User: My target is a single domain-containing protein from Bruchini, the seed beetles, possibly just one domain of it. How does my starting minibinder sit on it?

Target: MGAFVYLLFILATVHFSTAYQEIIPNDPKVNNDPQYHCNTNEKGIGGLANNQTIRIKGDCAEATCKDDKQIIITGCSPVGPPPGCTVLPGDMKKPFPECCFIIACA

Starting binder: QNVSDWEFSPELKRIVRNIVEEKRAEGKEELDRDDLRELLRQIEEKFPNDDDEHAAFIKMLLRSALRGGSPGIEIEWLEENFPKLFQ

Here is the predicted structure of the unmutated complex.
């Protein structure tokens, strides 16, 4: 009885850390092809179908085309640690977020 | 894999050291966001693809810092993690 209530309380106070998200606008002038719902010259993306997610070339990040024509970029957490933190490299051959580096601080 | 043991091409070392030396001559201890944008621009110009894996990783770090609200990167942190960039 008490353990269940205590666990629920802990879950309610947990802070979720998410990867970085950025929104870039649809640019309808980039492409007239009706198969694409979102279009942009940014980040080498080009055209995306509705709800399509792609890996951004040369980056550990993804672009997702939303129904409202927003393009959501999801990537690794930003870098900015103080001295004494080390970086552990990820594997760029793996999908996001497994390709992300890790910042380890003492 | 330990990044402190990574070797870097002479061209990448030159690009990074030139900017760091410039900022240290100005009395700065970190690369601010404008410094990171210029560093990334120079690395992308000389390393436009990902054939150099260590340069590709540095580009990714810079992109991650710039995507977020990071104020910059401390020069000491770069030297601690990537000492061979500065050797």
């Amino acid at each position: 009885m008490g353990a269940f209530v205590y666990l629920l309380f802990i879950l309610a106070t947990v802070h979720f850390s998410t990867a970085y998200q950025e929104i870039i606008p649809n640019d309808p002038k980039v492409n007239n092809d009706p198969q694409y719902h979102c279009n942009t010259n940014e980040k080498g993306i080009g055209g995306l179908a509705n709800n399509q997610t792609i890996r951004i070339k040369g980056d550990c990040a993804e672009a997702t085309c939303k129904d409202d024509k927003q393009i959501i970029i999801t990537g690794c957490s930003p870098v900015g640690p103080p001295p004494g933190c080390t970086v552990l490299p990820g594997d760029m051959k793996k999908p996001f977020p497994e390709c992300c580096f890790i910042i380890a601080c003492a | 894999q330990n990044v402190s043991d990574w070797e870097f091409s002479p061209e990448l070392k030159r690009i990074v050291r030139n900017i760091v030396e410039e900022k240290r001559a100005e009395g700065k201890e970190e690369l601010d966001r404008d410094d990171l944008r210029e560093l990334l621009r120079q690395i992308e110009e000389k390393f436009p693809n990902d054939d150099d894996e260590h340069a590709a990783f540095i580009k990714m770090l810079l992109r991650s810092a710039l995507r977020g609200g990071s104020p910059g990167i401390e020069i000491e942190w770069l030297e601690e993690n990537f000492p061979k960039l500065f050797q």

Expert: All structures and binding outcomes here are computed, not measured. The binder mainly uses its third and fourth helices. From helix 3, Phe57, Met60, Leu61 and Ser64 gather around target Phe101, while Arg63 and Arg67 meet target Asp59. From helix 4, Trp77, Glu80 and Asn81 hydrogen-bond to the target backbone between Gly84 and Val87, beside a proline-rich loop.

User: Suppose the binder takes asparagine 2 to phenylalanine, tryptophan 77 to phenylalanine and glutamate 80 to glutamine. Asn2 has no steady contact, Trp77 meets target Val79, Pro81, Cys85 and Val87, and Glu80 meets Pro83 and Gly84. Is that an upgrade?

Expert: No, a predicted downgrade, with no reliable pose. Phenylalanine lacks tryptophan's ring NH, so a hydrogen bond to target Cys85 may be lost.

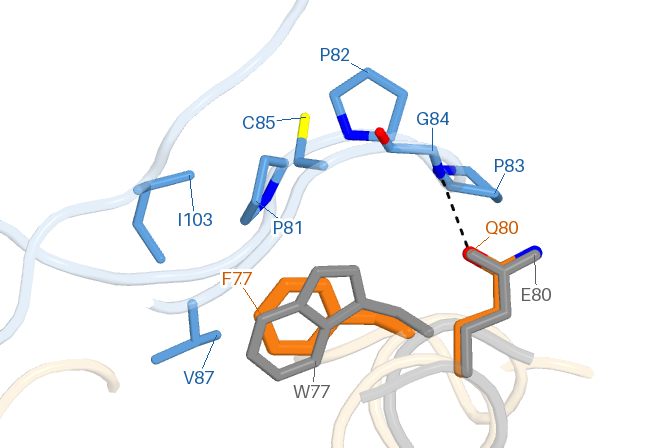
Tryptophan 77 to phenylalanine and glutamate 80 to glutamine by target Pro81 and Cys85, with old side chains gray, new ones orange and target residues blue. Here and below, any dashes link polar atoms that lie close in one sampled model; a bond that most other predictions lack is treated as absent in the text.

User: Are leucine 61 to histidine and tryptophan 77 to glutamate favourable? Leu61 rests on target Phe101, and Trp77 on the proline-rich loop.

Expert: No, strongly unfavourable in the prediction, and the placement is uncertain. Both put polar groups against greasy surfaces, probably a poor match.

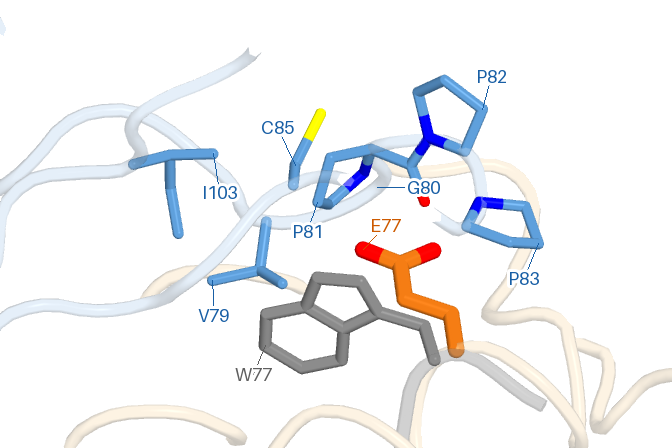
Tryptophan 77 to glutamate, overlaid on the parent's pose, near target Val79 and Pro81.

User: Tag this variant better, worse or tie: aspartate 50 to glutamate, arginine 67 to tyrosine and asparagine 81 to arginine. Asp50 grazes target Gly58, Arg67 salt-bridges Asp59, and Asn81 bonds to the backbone of Cys85 and Val87.

Expert: Worse, by a wide predicted margin, with no dependable pose. A long arginine may be unable to reproduce asparagine's close backbone bonds, though the other edits could contribute.

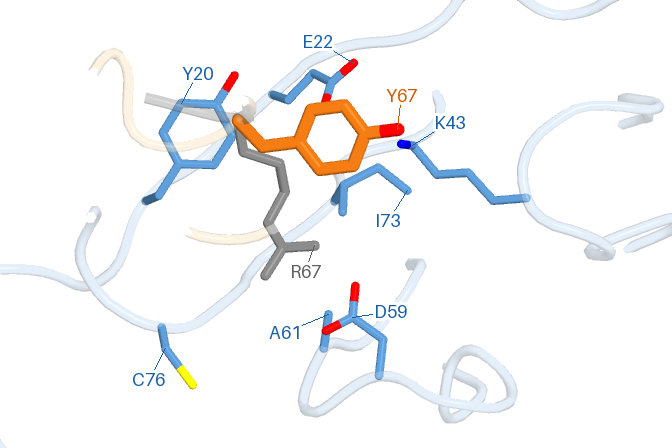
Arginine 67 to tyrosine, overlaid on the parent's pose, near target Tyr20 and Asp59.

User: Might glutamate 74 to serine with tryptophan 77 to phenylalanine be expected to bind more poorly? Glu74 only brushes target Pro83, while Trp77 both packs and hydrogen-bonds.

Expert: Yes, poorer binding is expected, and the pose is unresolved. Since Glu74 contributes little contact, the smaller ring at 77 is the likelier cause.

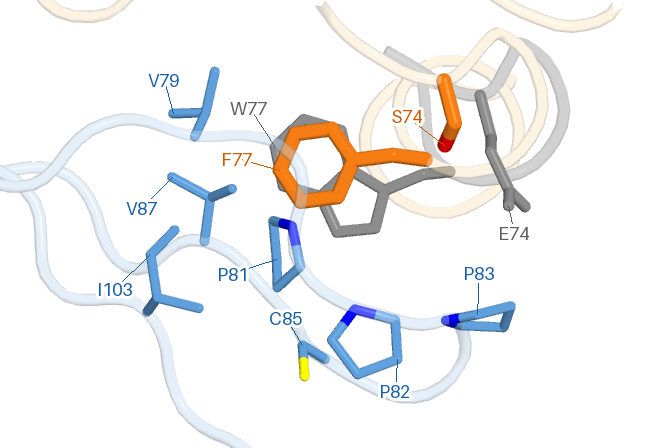
Tryptophan 77 to phenylalanine and glutamate 74 to serine near target Pro81 and Pro83.

User: Is it predicted to bind better with arginine 67 to serine and asparagine 81 to serine? These hold target Asp59 and the Cys85 to Val87 backbone, respectively.

Expert: No, the prediction is much worse, without a trustworthy pose. Serine is probably too short to replace either interaction.

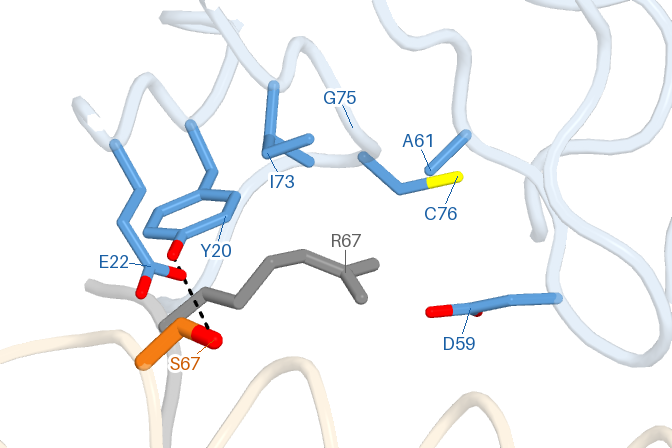
Arginine 67 to serine near target Tyr20, Glu22 and Asp59.

User: Is the target expected to be bound less tightly after aspartate 50 to glutamate and arginine 67 to asparagine? Asp50 skims target Gly58, and Arg67 pairs with Asp59.

Expert: No, more tightly as modelled, so this becomes the parent. Glu50 packs on target Gly58, and Asn67 lies against Tyr20 and hydrogen-bonds to Glu22. Binder Arg63 takes over the Asp59 salt bridge, which may make Arg67 dispensable. Some contacts go, including Arg63's bond to target Gly58.

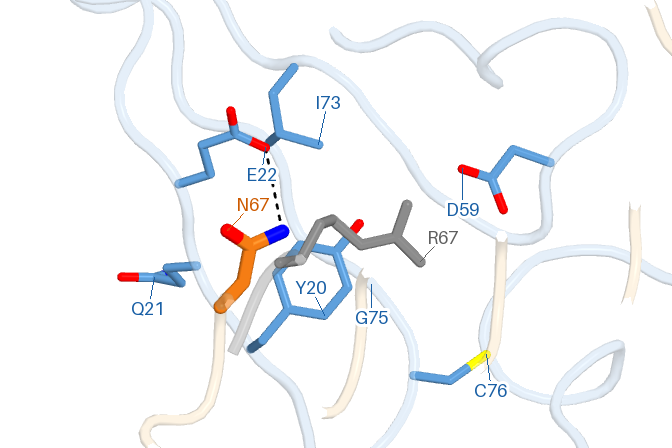
Arginine 67 to asparagine near target Tyr20, Glu22 and Asp59.

User: Would tryptophan 6 to leucine with arginine 63 to phenylalanine be an upgrade? Trp6 lies on target Pro89, and Arg63 pairs with Asp59, though close to the like-charged Lys43.

Expert: No, a large predicted downgrade, with no settled pose. Losing the salt bridge and the broad ring on proline plausibly outweighs any relief from repulsion.

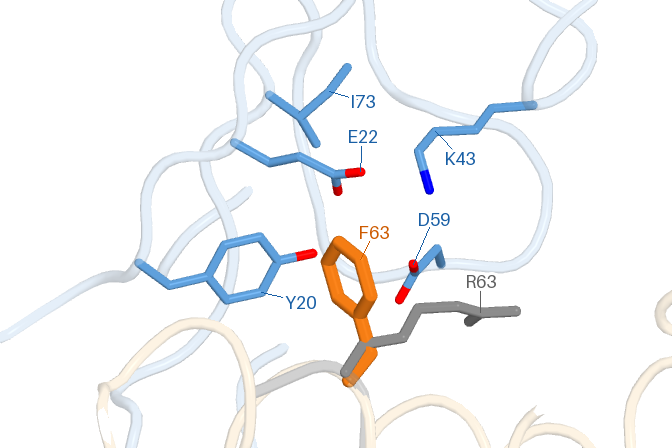
Arginine 63 to phenylalanine, overlaid on the parent's pose, near target Lys43 and Asp59.

User: Is it favourable to combine tryptophan 6 to phenylalanine, leucine 61 to phenylalanine and asparagine 67 to arginine? The old residues touch target Pro89, Phe101, and Tyr20 with Glu22, respectively.

Expert: No, it is predicted to be very unfavourable. No reliable pose emerges, so contacts cannot show which edit is responsible.

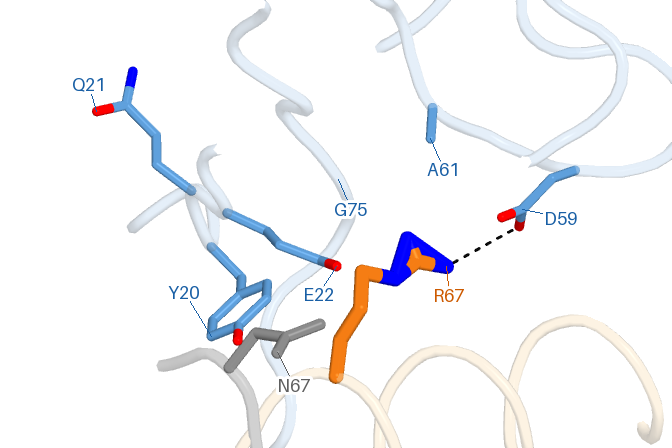
Asparagine 67 to arginine near target Tyr20, Glu22 and Asp59.

User: Better, worse or tie for glutamate 50 to methionine with leucine 61 to valine? Glu50 rests on target Gly58, and Leu61 on Phe101.

Expert: Far worse, as computed, with the placement in doubt. Valine is shorter and less suited to helices, so it may miss Phe101, but Met50 could also matter.

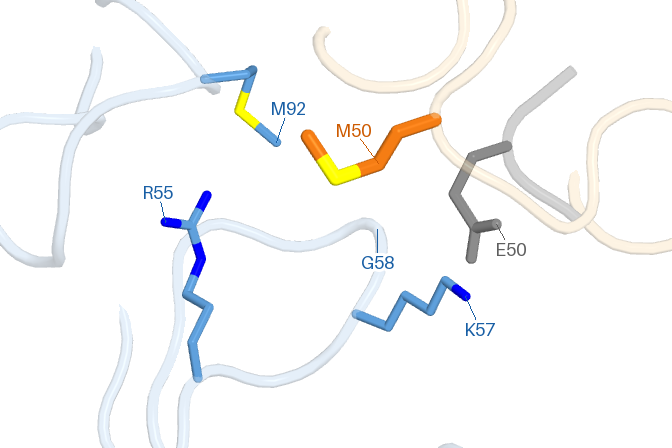
Glutamate 50 to methionine near target Lys57 and Gly58.

User: Might asparagine 67 to aspartate, glutamate 76 to alanine and glutamate 80 to alanine weaken predicted binding? Asn67 meets target Tyr20 and Glu22, Glu76 touches Pro83, and Glu80 bonds to Gly84.

Expert: Yes, much poorer binding is expected, with no clear pose. Asp67 could repel target Glu22, and the alanines probably cannot reach the loop.

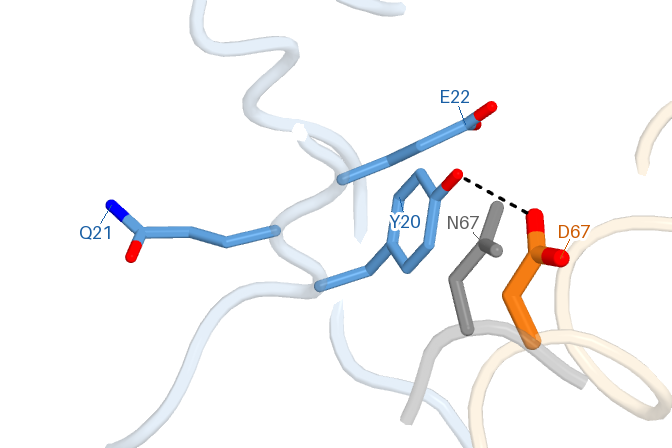
Asparagine 67 to aspartate near target Tyr20 and Glu22.

User: Does computed binding improve with leucine 61 to phenylalanine, glycine 72 to tyrosine and glutamate 74 to tyrosine? Leu61 contacts target Phe101, while the other two merely graze Gly80 and Pro83.

Expert: Yes, it is predicted to improve, and all three carry forward. Phe61 reaches target Val79 as well as Phe101, Tyr72 makes only glancing contact, and Tyr74 packs on Pro82 and Pro83. Binder Asn67 loses its bond to Glu22. Aromatic rings stack well on prolines, which may help, though no edit is isolated.

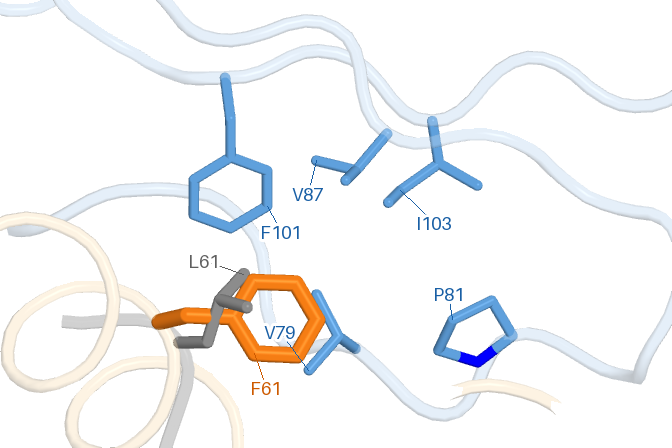
Leucine 61 to phenylalanine near target Val79 and Phe101.

User: Will the modelled grip loosen after methionine 60 to histidine and phenylalanine 82 to arginine? Met60 sits on target Cys60 and Met92, and Phe82 on Val87.

Expert: Yes, greatly in the prediction, and the pose is unreliable. Both nonpolar patches probably suit greasy partners better than polar ones.

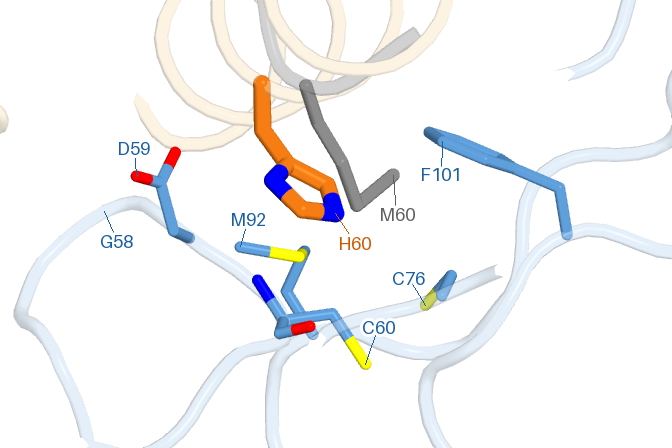
Methionine 60 to histidine near target Cys60, Met92 and Phe101.

User: Suppose I try tryptophan 6 to tyrosine and asparagine 81 to valine. Trp6 covers target Pro89, and Asn81 bonds to Cys85 and Val87. An upgrade?

Expert: No, a steep modelled downgrade, with no firm placement. Valine's side chain cannot hydrogen-bond, and the smaller ring at 6 may add to the loss.

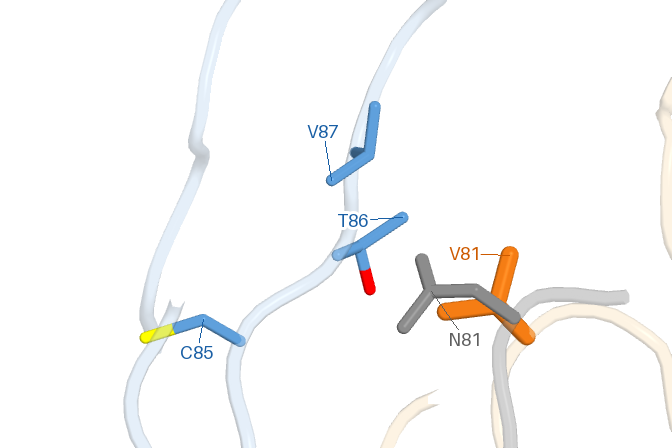
Asparagine 81 to valine near target Cys85, Thr86 and Val87.

User: Are tryptophan 6 to phenylalanine, phenylalanine 57 to leucine and glutamate 80 to asparagine favourable? Trp6 touches target Pro89, Phe57 spans Val87, Pro89 and Phe101, and Glu80 meets Pro83 and Gly84.

Expert: No, the computed result is highly unfavourable and the pose uncertain. Each side chain shrinks, which may leave gaps.

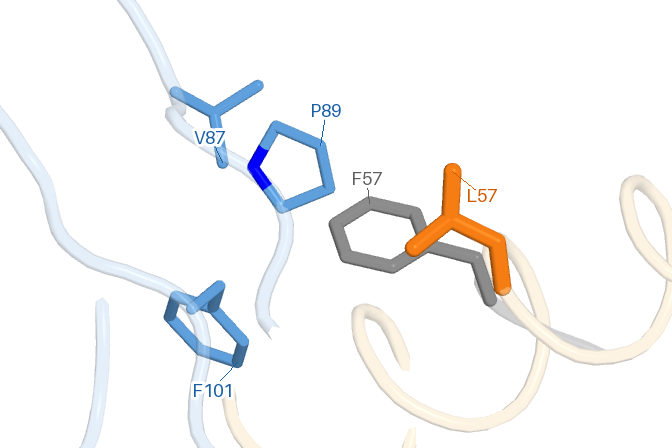
Phenylalanine 57 to leucine, overlaid on the parent's pose, near target Val87, Pro89 and Phe101.

User: How would you tag glutamine 1 to leucine with phenylalanine 61 to serine? Gln1 hardly reaches target Pro89, while Phe61 packs against Val79 and Phe101.

Expert: Much worse by prediction, with no convincing pose. A small polar serine likely leaves that hydrophobic patch uncovered.

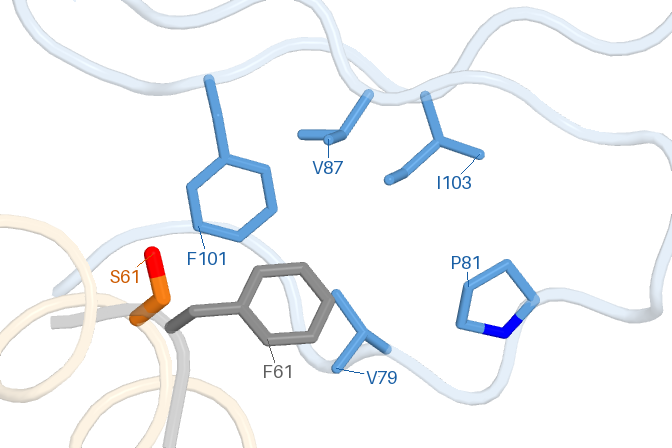
Phenylalanine 61 to serine, overlaid on the parent's pose, near target Val79 and Phe101.

User: Might a variant with glutamate 50 to aspartate, asparagine 67 to arginine and tryptophan 77 to phenylalanine be expected to bind more poorly? Glu50 touches target Gly58, Asn67 touches Tyr20, and Trp77 covers Pro81, Pro83, Cys85 and Val87.

Expert: Yes, poorer binding is expected. Asp50 only grazes target Gly58, and Arg67 keeps Tyr20 but takes the Asp59 salt bridge from binder Arg63. Phe77 loses both Pro83 and the hydrogen bond to Cys85. All three Phe77 variants fall behind, suggesting tryptophan matters, although it never changes alone.

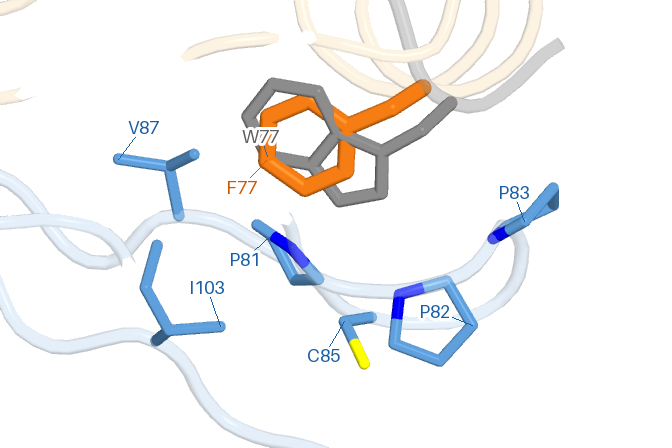
Tryptophan 77 to phenylalanine near target Pro81, Pro83 and Cys85.

User: Is it predicted to bind better with alanine 56 to serine and phenylalanine 61 to leucine? Ala56 has no steady contact, and Phe61 touches target Val79 and Phe101.

Expert: Yes, better as modelled, and both edits are kept. Ser56 just brushes target Gly58, and Leu61 keeps only Phe101. Elsewhere, binder Glu50 gains target Lys57, and Ser64 bonds to the Val79 backbone. The smaller leucine may let helix 3 settle differently, so Phe61 may not have driven the earlier gain.

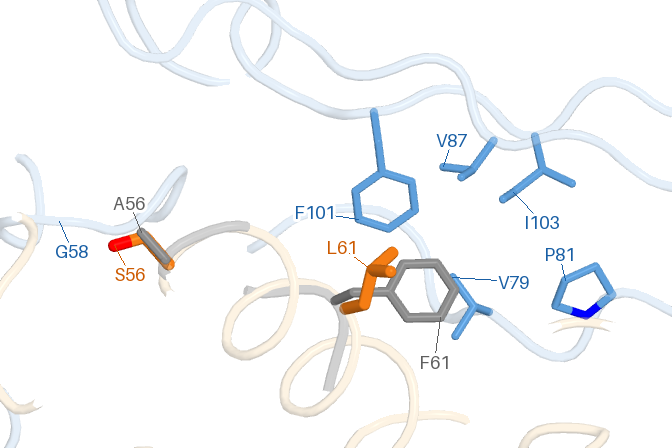
Phenylalanine 61 to leucine and alanine 56 to serine near target Gly58, Val79 and Phe101.

User: Which design is best overall?

Expert: That last variant, predicted to bind far better than the start, with a confidently modelled interface. Its new residues are Glu50, Ser56, Asn67, Tyr72 and Tyr74.

Final binder: QNVSDWEFSPELKRIVRNIVEEKRAEGKEELDRDDLRELLRQIEEKFPNEDDEHASFIKMLLRSALNGGSPYIYIEWLEENFPKLFQ

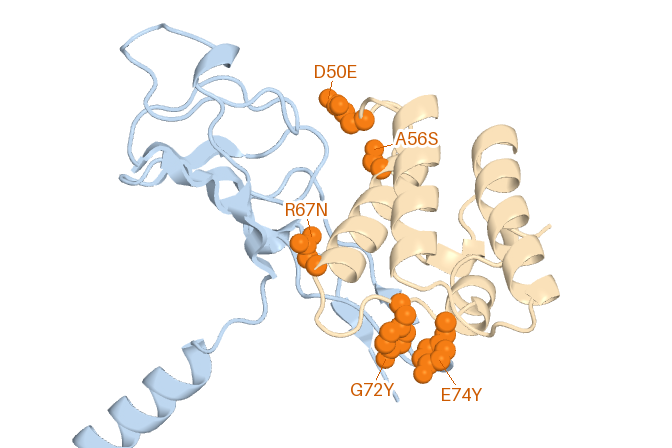
The whole final complex, with the target pale blue, the binder pale orange and side chains that differ from the start as orange spheres.

User: So what does this target want?

Expert: The predictions favor a nonpolar core, with binder Phe57, Met60 and Leu61 around target Phe101, and Val3, Trp6 and Phe82 over Val87 and Pro89. They favor large aromatics, Tyr74 and Trp77, on the target's prolines, and hydrogen bonds from binder Ser64, Trp77, Glu80 and Asn81 to its exposed backbone. At the edge, they favor Arg63 pairing with target Asp59, a neutral Asn67 against Tyr20, and Glu50 reaching Lys57 and Gly58.

They disfavor polar or charged residues in the core, smaller side chains at binder positions 6, 57 and 77, replacing Arg63 or Asn81, and an acid at 67. Because the edits come in groups, each single-position preference remains an inference.